Substitutions in a minibinder against a Sinomicrobium ECF sigma factor

Target sequence: MSLLSGFKKGDKKALEHIYLRYYKRVYLLSLHFTGSPPEAEDLVHDIFLRLYRGRDKLSDEVPLEAQLVRIAKFHILDTLKKKKNIYVTGFVSELQTFSDDEDSENGIIYRKKLLRAMEALPAKCKEIFTLYRLEGLTRGEIAAYKNISVKTVENQISKAIRIIRKEVESM

Starting binder sequence: MTKAEILLLILRRYVEDGMSQDFDEIEKQWTPQERRYMDEVVERAIEQGKRLLRDIDIAEGLPPSQ

Computed backbone of the complex, before any changes:
């Protein structure tokens, strides 16, 4: 009996195996977004509970790991949104830290221009661009998360890039 | 290196690879220190897994008529 087949039937040994097999991946993903080992451990628990509760809906055609990672990303983002900790990612934090280098006066000026340009984005456009560039979701994942078409996601990303280029060039 | 410094290196590798599902490739890049740190994390995960199983048992105690 396959691991997935046993899991979908509620076999607790299958769940235990899946948990230990994928724990590291889900833990590191959760830690990236939270920056906190205790919060990451709580998220891992919730993510695997959600995987188990939704086991009947899991596809047999998609690798289990890919489905688990999608569940994890969406749950983490929902949790951070409720805490109003939206947008603080490793990418954004690294940009802010990087600005302290000596020969970086022009870099500081460009970083301020980029952050200001992002504030010019309409709210929906900014959210989708942040999910795409800063949180690392694919266009398909964003479409599923926001319950919109992939075409709409593509259009919003293109719009965001156009606005950002215009704002940076006019500064 | 402190445990916090080792963790930051692990996270940097993970983020730099775009949080890829190719996790086996990321694991191959870990130093022995990084592997030992993650082994300790996994040991804690065993006890957390027992709690998860108990929580599932509690949740399934609800009536089947739905």
């Amino acid at each position: 009996m396959s691991l997935l087949s046993g899991f979908k039937k509620g076999d607790k040994k299958a769940l235990e195996h899946i948990y230990l097999r994928y724990y590291k991946r889900v833990y590191l993903l959760s830690l990236h977004f939270t920056g906190s080992p205790p919060e990451a451990e709580d998220l891992v628990h919730d993510i695997f509970l959600r995987l188990y509760r939704g086991r009947d809906k899991l596809s047999d055609e998609v690798p289990l790991e890919a489905q688990l990672v999608r569940i994890a990303k969406f749950h983490i983002l929902d949790t951070l949104k409720k805490k109003k900790n939206i947008y603080v990612t490793g990418f954004v934090s690294e940009l802010q830290t990087f600005s302290d280098d000596e020969d970086s006066e022009n870099g500081i000026i460009y970083r301020k221009k980029l952050l200001r340009a992002m504030e010019a984005l309409p709210a929906k456009c900014k959210e989708i661009f942040t999910l795409y560039r800063l949180e690392g979701l694919t266009r398909g994942e964003i479409a599923a998360y926001k319950n919109i078409s992939v075409k709409t996601v593509e259009n919003q990303i293109s719009k965001a890039i156009r606005i950002i280029r215009k704002e940076v060039e006019s500064m | 290196m402190t445990k916090a410094e080792i963790l930051l290196l692990i996270l940097r590798r993970y983020v730099e690879d775009g949080m890829s599902q190719d996790f086996d490739e990321i694991e191959k890049q870990w130093t022995p220190q990084e592997r030992r740190y993650m082994d300790e994390v996994v040991e804690r995960a065993i006890e957390q897994g027992k709690r998860l199983l108990r929580d599932i048992d509690i949740a399934e105690g609800l009536p089947p008529s739905q």

The target is an RNA polymerase sigma-70 factor of the ECF subfamily from Sinomicrobium, and the binder has 66 residues in three helices. All structures and binding effects here are computed predictions, not laboratory measurements.

The site is mostly helical. Binder helix 1 lies against target L28, L29, L31 and H32, while helix 2 meets target K24, R25 and L28. Helix 3 runs past target Y27, Y23, E41, Y19, H45 and L49 to reach K12 and Y52. Each mutant is made from the running best, initially the starting binder, and compared with it.

The first mutant combines A45L, Q48F and D55Y in helix 3. Binder A45 sits against target Y23 and makes a backbone hydrogen bond to Y19. Binder Q48 hydrogen bonds to target Y23 and E41, and binder D55 to target H45. Computed against the running best, the set is negative for binding. The model cannot place this binder reliably, so there are no new contacts to read. Added bulk and lost hydrogen bonds are both plausible causes.

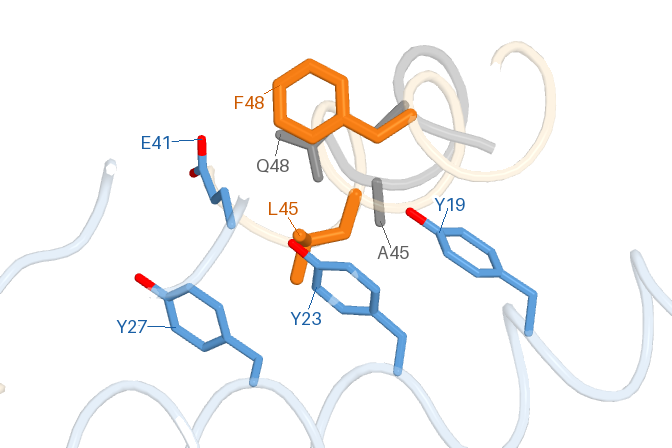
A45L and Q48F laid onto the earlier pose near target Y19, Y23, Y27 and E41, with old side chains gray, new ones orange and target residues blue. Dashes in these pictures mark polar contacts in a single prediction; only those that persist from model to model count as bonds in the text.

Next come Q48L and R51K. Binder Q48 has its hydrogen bonds to target Y23 and E41, whereas binder R51 only grazes target H45. The predicted outcome for engagement of the target is an improvement, and both substitutions carry forward. The leucine rests against target E41, and the lysine stays peripheral. Elsewhere, binder S20 gains a backbone hydrogen bond to target R25, while those to target Y19 disappear. Leucine favors helices and can cover the hydrocarbon part of a glutamate, which may outweigh the lost polar contacts, though its effect is not isolated.

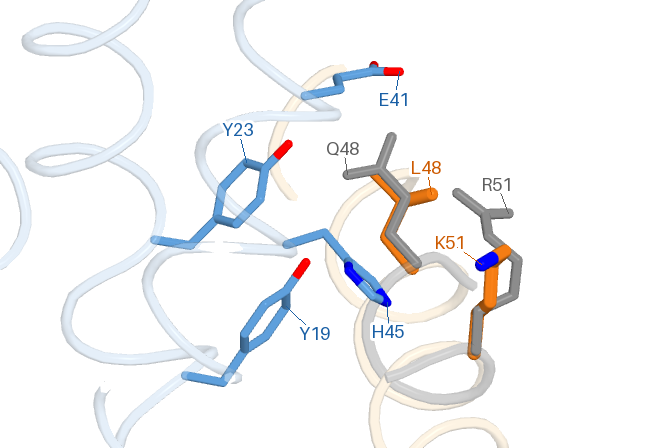
Q48L and R51K with target Y19, Y23, E41 and H45.

F23D changes a helix 2 residue whose ring lies across target K24, R25 and L28. If tested, it is predicted to come out far behind the running best. No dependable binding arrangement emerges. An acid beside lysine and arginine looks attractive, but their long hydrocarbon stems form a greasy surface with the leucine, and aspartate probably cannot cover it.

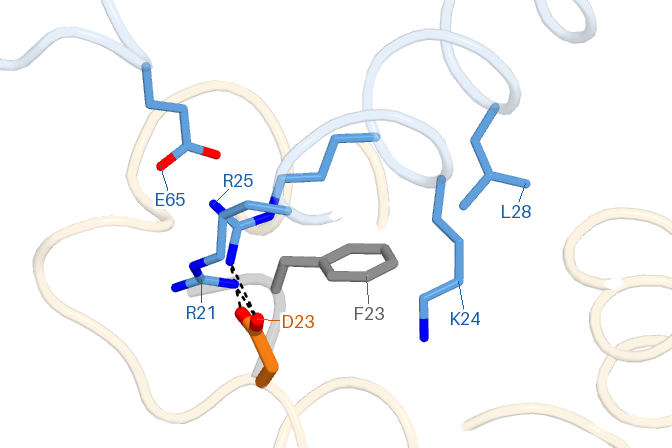
F23D with target R21, K24, R25, L28 and E65.

L11V and V41L shrink one side chain and enlarge another. Binder L11 in helix 1 touches target L31 and H32, and binder V41 in helix 3 touches target Y23 and Y27. Assuming the binder acquires both, the complex is expected to be less stable. V11 keeps the same partners, but L41 loses target Y23, and binder W30 leaves target K24. Leucine may fit the tyrosines poorly, or beta-branched valine may weaken helix 1.

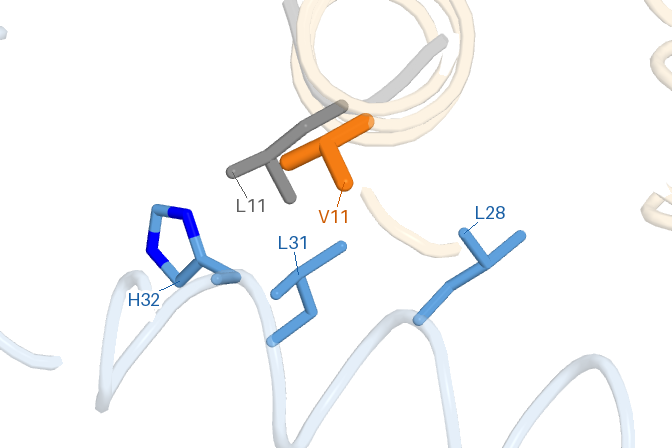
L11V with target L28, L31 and H32.

F23E again replaces the ring that covers target K24, R25 and L28. By prediction, this variant is likely to bind far less avidly than the running best. Its position on the target is uncertain. Glutamate reaches farther than aspartate yet fares similarly, suggesting that the missing nonpolar surface matters more than the length of the acid.

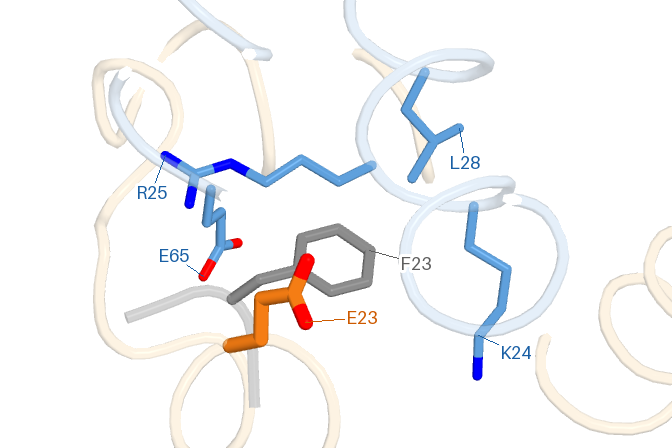
F23E laid onto the earlier pose near target K24, R25, L28 and E65.

E60K reverses a charge near the end of helix 3, where binder E60 forms a salt bridge with target K12 and a hydrogen bond with target Y52. Computed against the running best, it is negative for binding. The lysine still leans on target Y52 but makes neither polar interaction. Losing them, and placing a positive charge near target K12, is the likely cost.

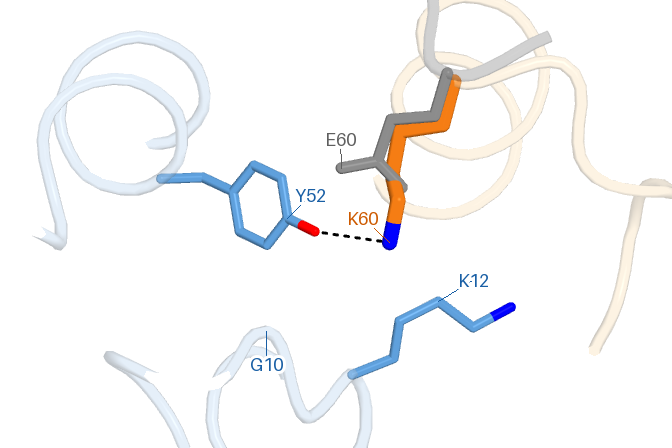
E60K with target G10, K12 and Y52.

I10L, L11A and Y14E change helix 1 together. Binder I10 contacts target L28, binder L11 contacts target L31 and H32, and binder Y14 contacts target L29. The modelled outcome for engagement is a large improvement, and all three carry forward. L10 keeps target L28, A11 adds it to that position's earlier partners, and E14 only brushes it. Binder L8 takes over from L7 on target L31, and binder V15 reaches target L29. A smaller residue at position 11 may let the helix settle closer, but the credit belongs to the group.

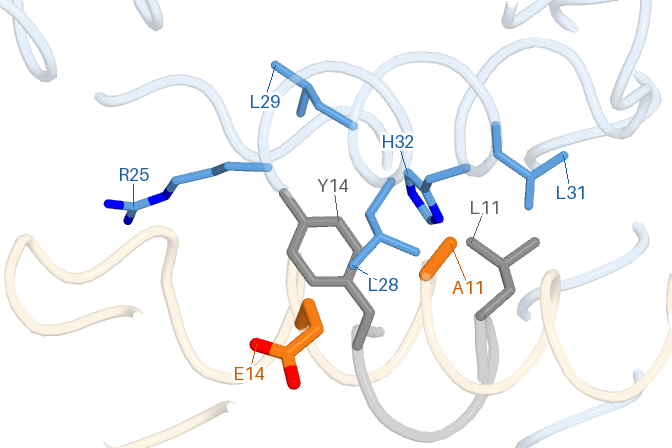
L11A and Y14E with target R25, L28, L29, L31 and H32.

L10Q and R12G alter the same helix, where binder L10 rests on target L28 and binder R12 on target H32. If tested, the pair is expected to fall far behind the running best. The binder shifts, Q10 has no consistent contact, G12 only skims the surface, and binder A11 and V15 lose target L31 and L29, respectively. Glycine may loosen the helix while glutamine weakens its nonpolar face.

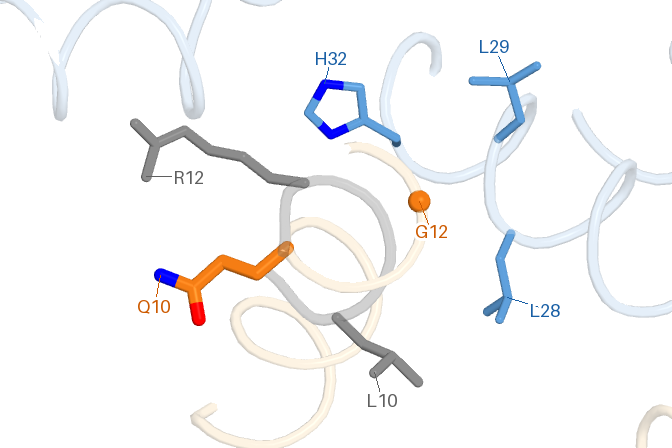
R12G and L10Q near target L28, L29 and H32, with the old binder laid onto the new pose.

R44K, A45V and L52A lie along helix 3. Binder R44 forms a salt bridge with target E41, binder A45 meets target Y19 and Y23, and binder L52 nestles among target Y19, H45 and L49. With all three substitutions, the complex is predicted to be far less stable. The model finds no convincing placement. Valine could crowd the tyrosines, alanine could leave a cavity, and lysine could pair less well with the glutamate; these possibilities cannot be separated.

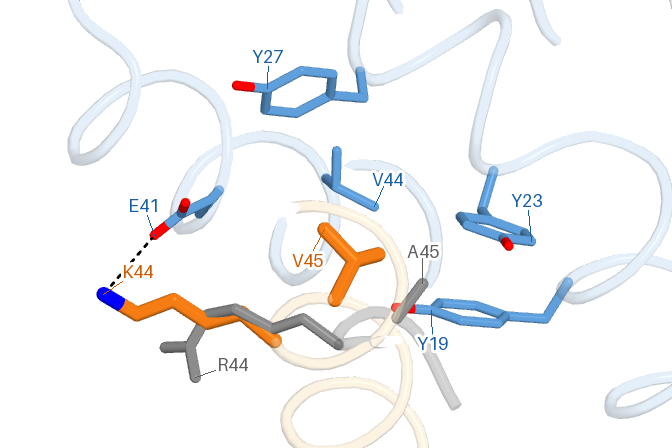
A45V and R44K with target Y19, Y23, Y27, E41 and V44.

A11W and S20Y introduce aromatic rings. Binder A11 faces target L28, L31 and H32, and binder S20, in a loop, has a backbone hydrogen bond to target R25. This variant is predicted to bind much less avidly than the running best. The binder moves, leaving W11 without a stable partner and Y20 against target E65 and A66. Binder L8 and V15 also come off target L31 and L29. Tryptophan may simply be too large for the space that alanine occupies.

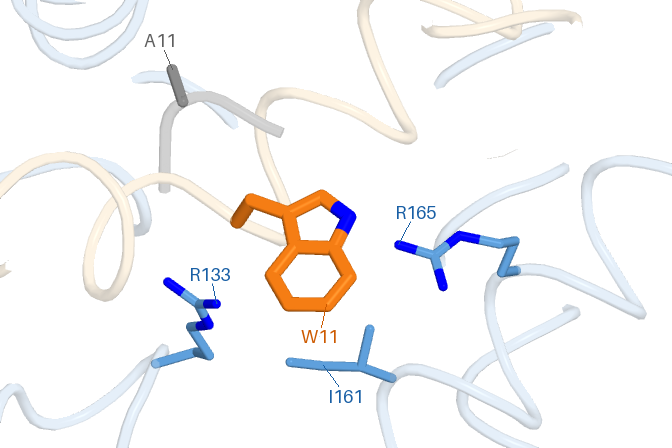
A11W with target R133, I161 and R165, the old binder laid onto the new pose.

F23N and L52H affect separate patches: binder F23 covers target K24, R25 and L28, and binder L52 covers target Y19, H45 and L49. Computed against the running best, the pair is strongly negative for binding. No trustworthy complex results. Both patches probably prefer nonpolar partners, although the other substitutions at position 23 suggest that losing phenylalanine alone could suffice.

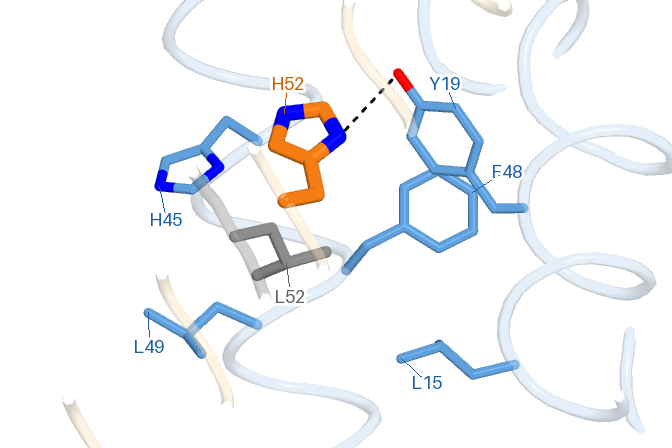
L52H with target L15, Y19, H45, F48 and L49.

Another mutant carries A11Q, L53M and D55M. Binder A11 sits against target L28, L31 and H32, binder L53 touches target K12, L15 and E16, and binder D55 hydrogen bonds to target H45. The predicted outcome for engagement is a large loss. In the shifted complex Q11 has no lasting contact, M53 keeps only target L15, and M55 hardly reaches target H45. Binder L8 and V15 lose the same contacts as in the A11W mutant, which hints at crowding at position 11, though neither mutant isolates it.

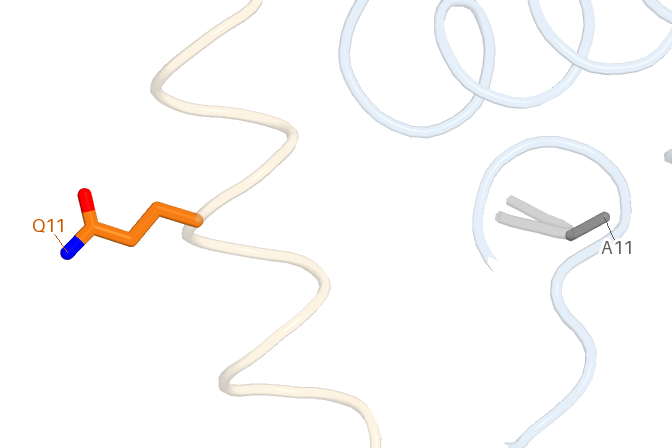
A11Q with the old binder laid onto the new pose and no target residue close enough to draw.

L10Y, G18W and E60W put rings in helices 1 and 3. Binder L10 touches target L28, binder G18 has no regular partner, and binder E60 bonds with target K12 and Y52. If tested, this mutant is predicted to trail the running best by a wide margin. Its placement is too uncertain to assign contacts. Losing the glutamate probably contributes, as with E60K, and the added bulk may disturb helix 1.

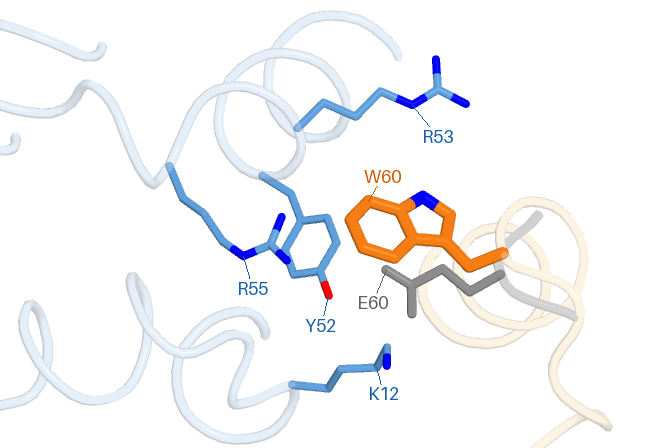
E60W laid onto the earlier pose near target K12, Y52, R53 and R55.

E16N removes a charge from binder helix 1 at a position that only grazes target E94. Assuming the binder acquires it, the complex is expected to be about as stable as before, and the substitution is not kept. Asparagine makes the same marginal contact, so this position probably contributes little to the interface.

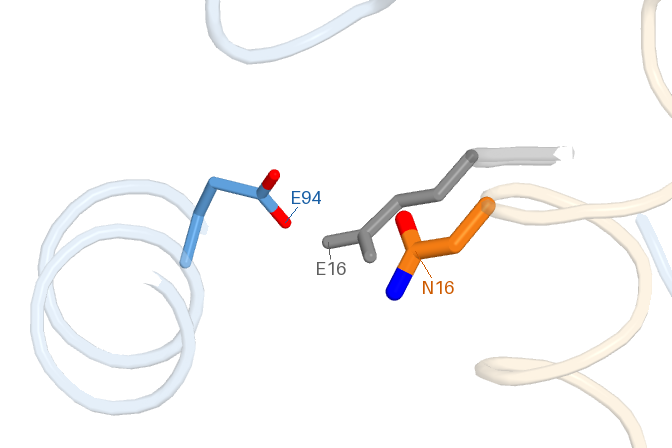
E16N with target E94.

E14Y restores the starting residue where binder E14 just brushes target L28. This variant is predicted to bind more avidly than the running best, and it carries forward. The tyrosine lies against target R25 and L28, although binder L10 and W30 lose contact with that leucine. The ring probably covers the arginine stem and the leucine better than glutamate does. This also suggests that the earlier helix 1 trio gained despite Y14E.

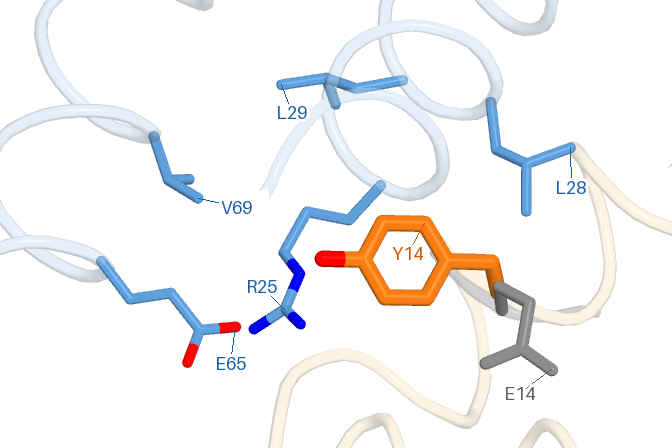
E14Y with target R25, L28, L29, E65 and V69.

Y14Q and L48M replace that ring on target R25 and L28, along with the binder leucine on target E41. Computed against the running best, the pair is strongly negative for binding. Q14 keeps target L28 but loses R25, while M48 leaves target E41 and scarcely meets Y19. Reduced packing at either position could explain the drop.

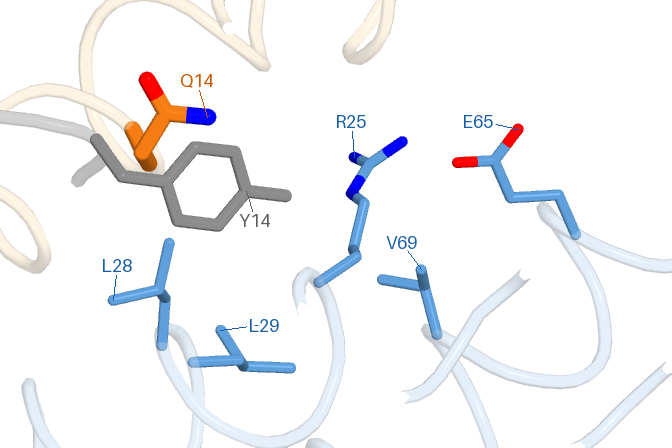
Y14Q with target R25, L28, L29, E65 and V69.

The best design overall is the one produced by E14Y. It differs from the start by I10L, L11A, Q48L and R51K, has a confidently modelled interface, and is predicted to bind far better.

Final binder sequence: MTKAEILLLLARRYVEDGMSQDFDEIEKQWTPQERRYMDEVVERAIELGKKLLRDIDIAEGLPPSQ

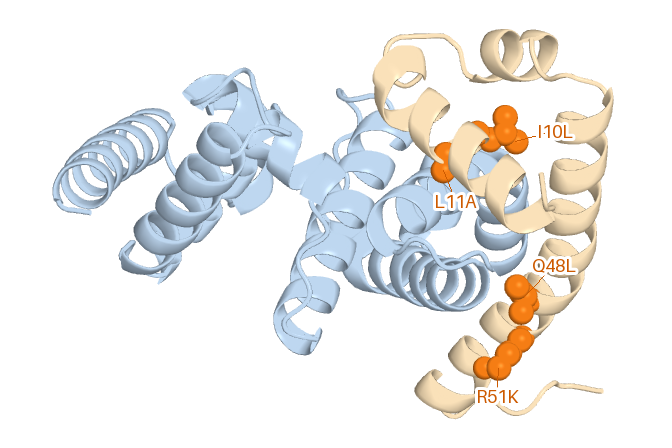
The whole final complex, with the target pale blue, the binder pale orange and side chains that differ from the start as orange spheres.

For this target, the predictions favor aromatic cover around target K24, R25 and L28, supplied by binder F23 and Y14, both supported by single substitutions. They also favor a helix 1 with small A11 flanked by nonpolar L8 and V15 against target L28 through H32, though that evidence comes from combined changes.

Along helix 3, the favored design has binder V41 and small A45 against the target tyrosines, leucine at binder positions 48, 52 and 53, and isoleucine at 56. Charged residues complete the interface: binder R44 pairs with target E41, binder D55 with target H45, and binder D57 and E60 with target K12. Of these helix 3 positions, only 60 is varied alone.

The predictions argue against an acid at binder position 23 or a positive charge at 60. More tentatively, they disfavor bulky residues at 11 and 45, small or polar residues at 52, and glycine in the middle of helix 1.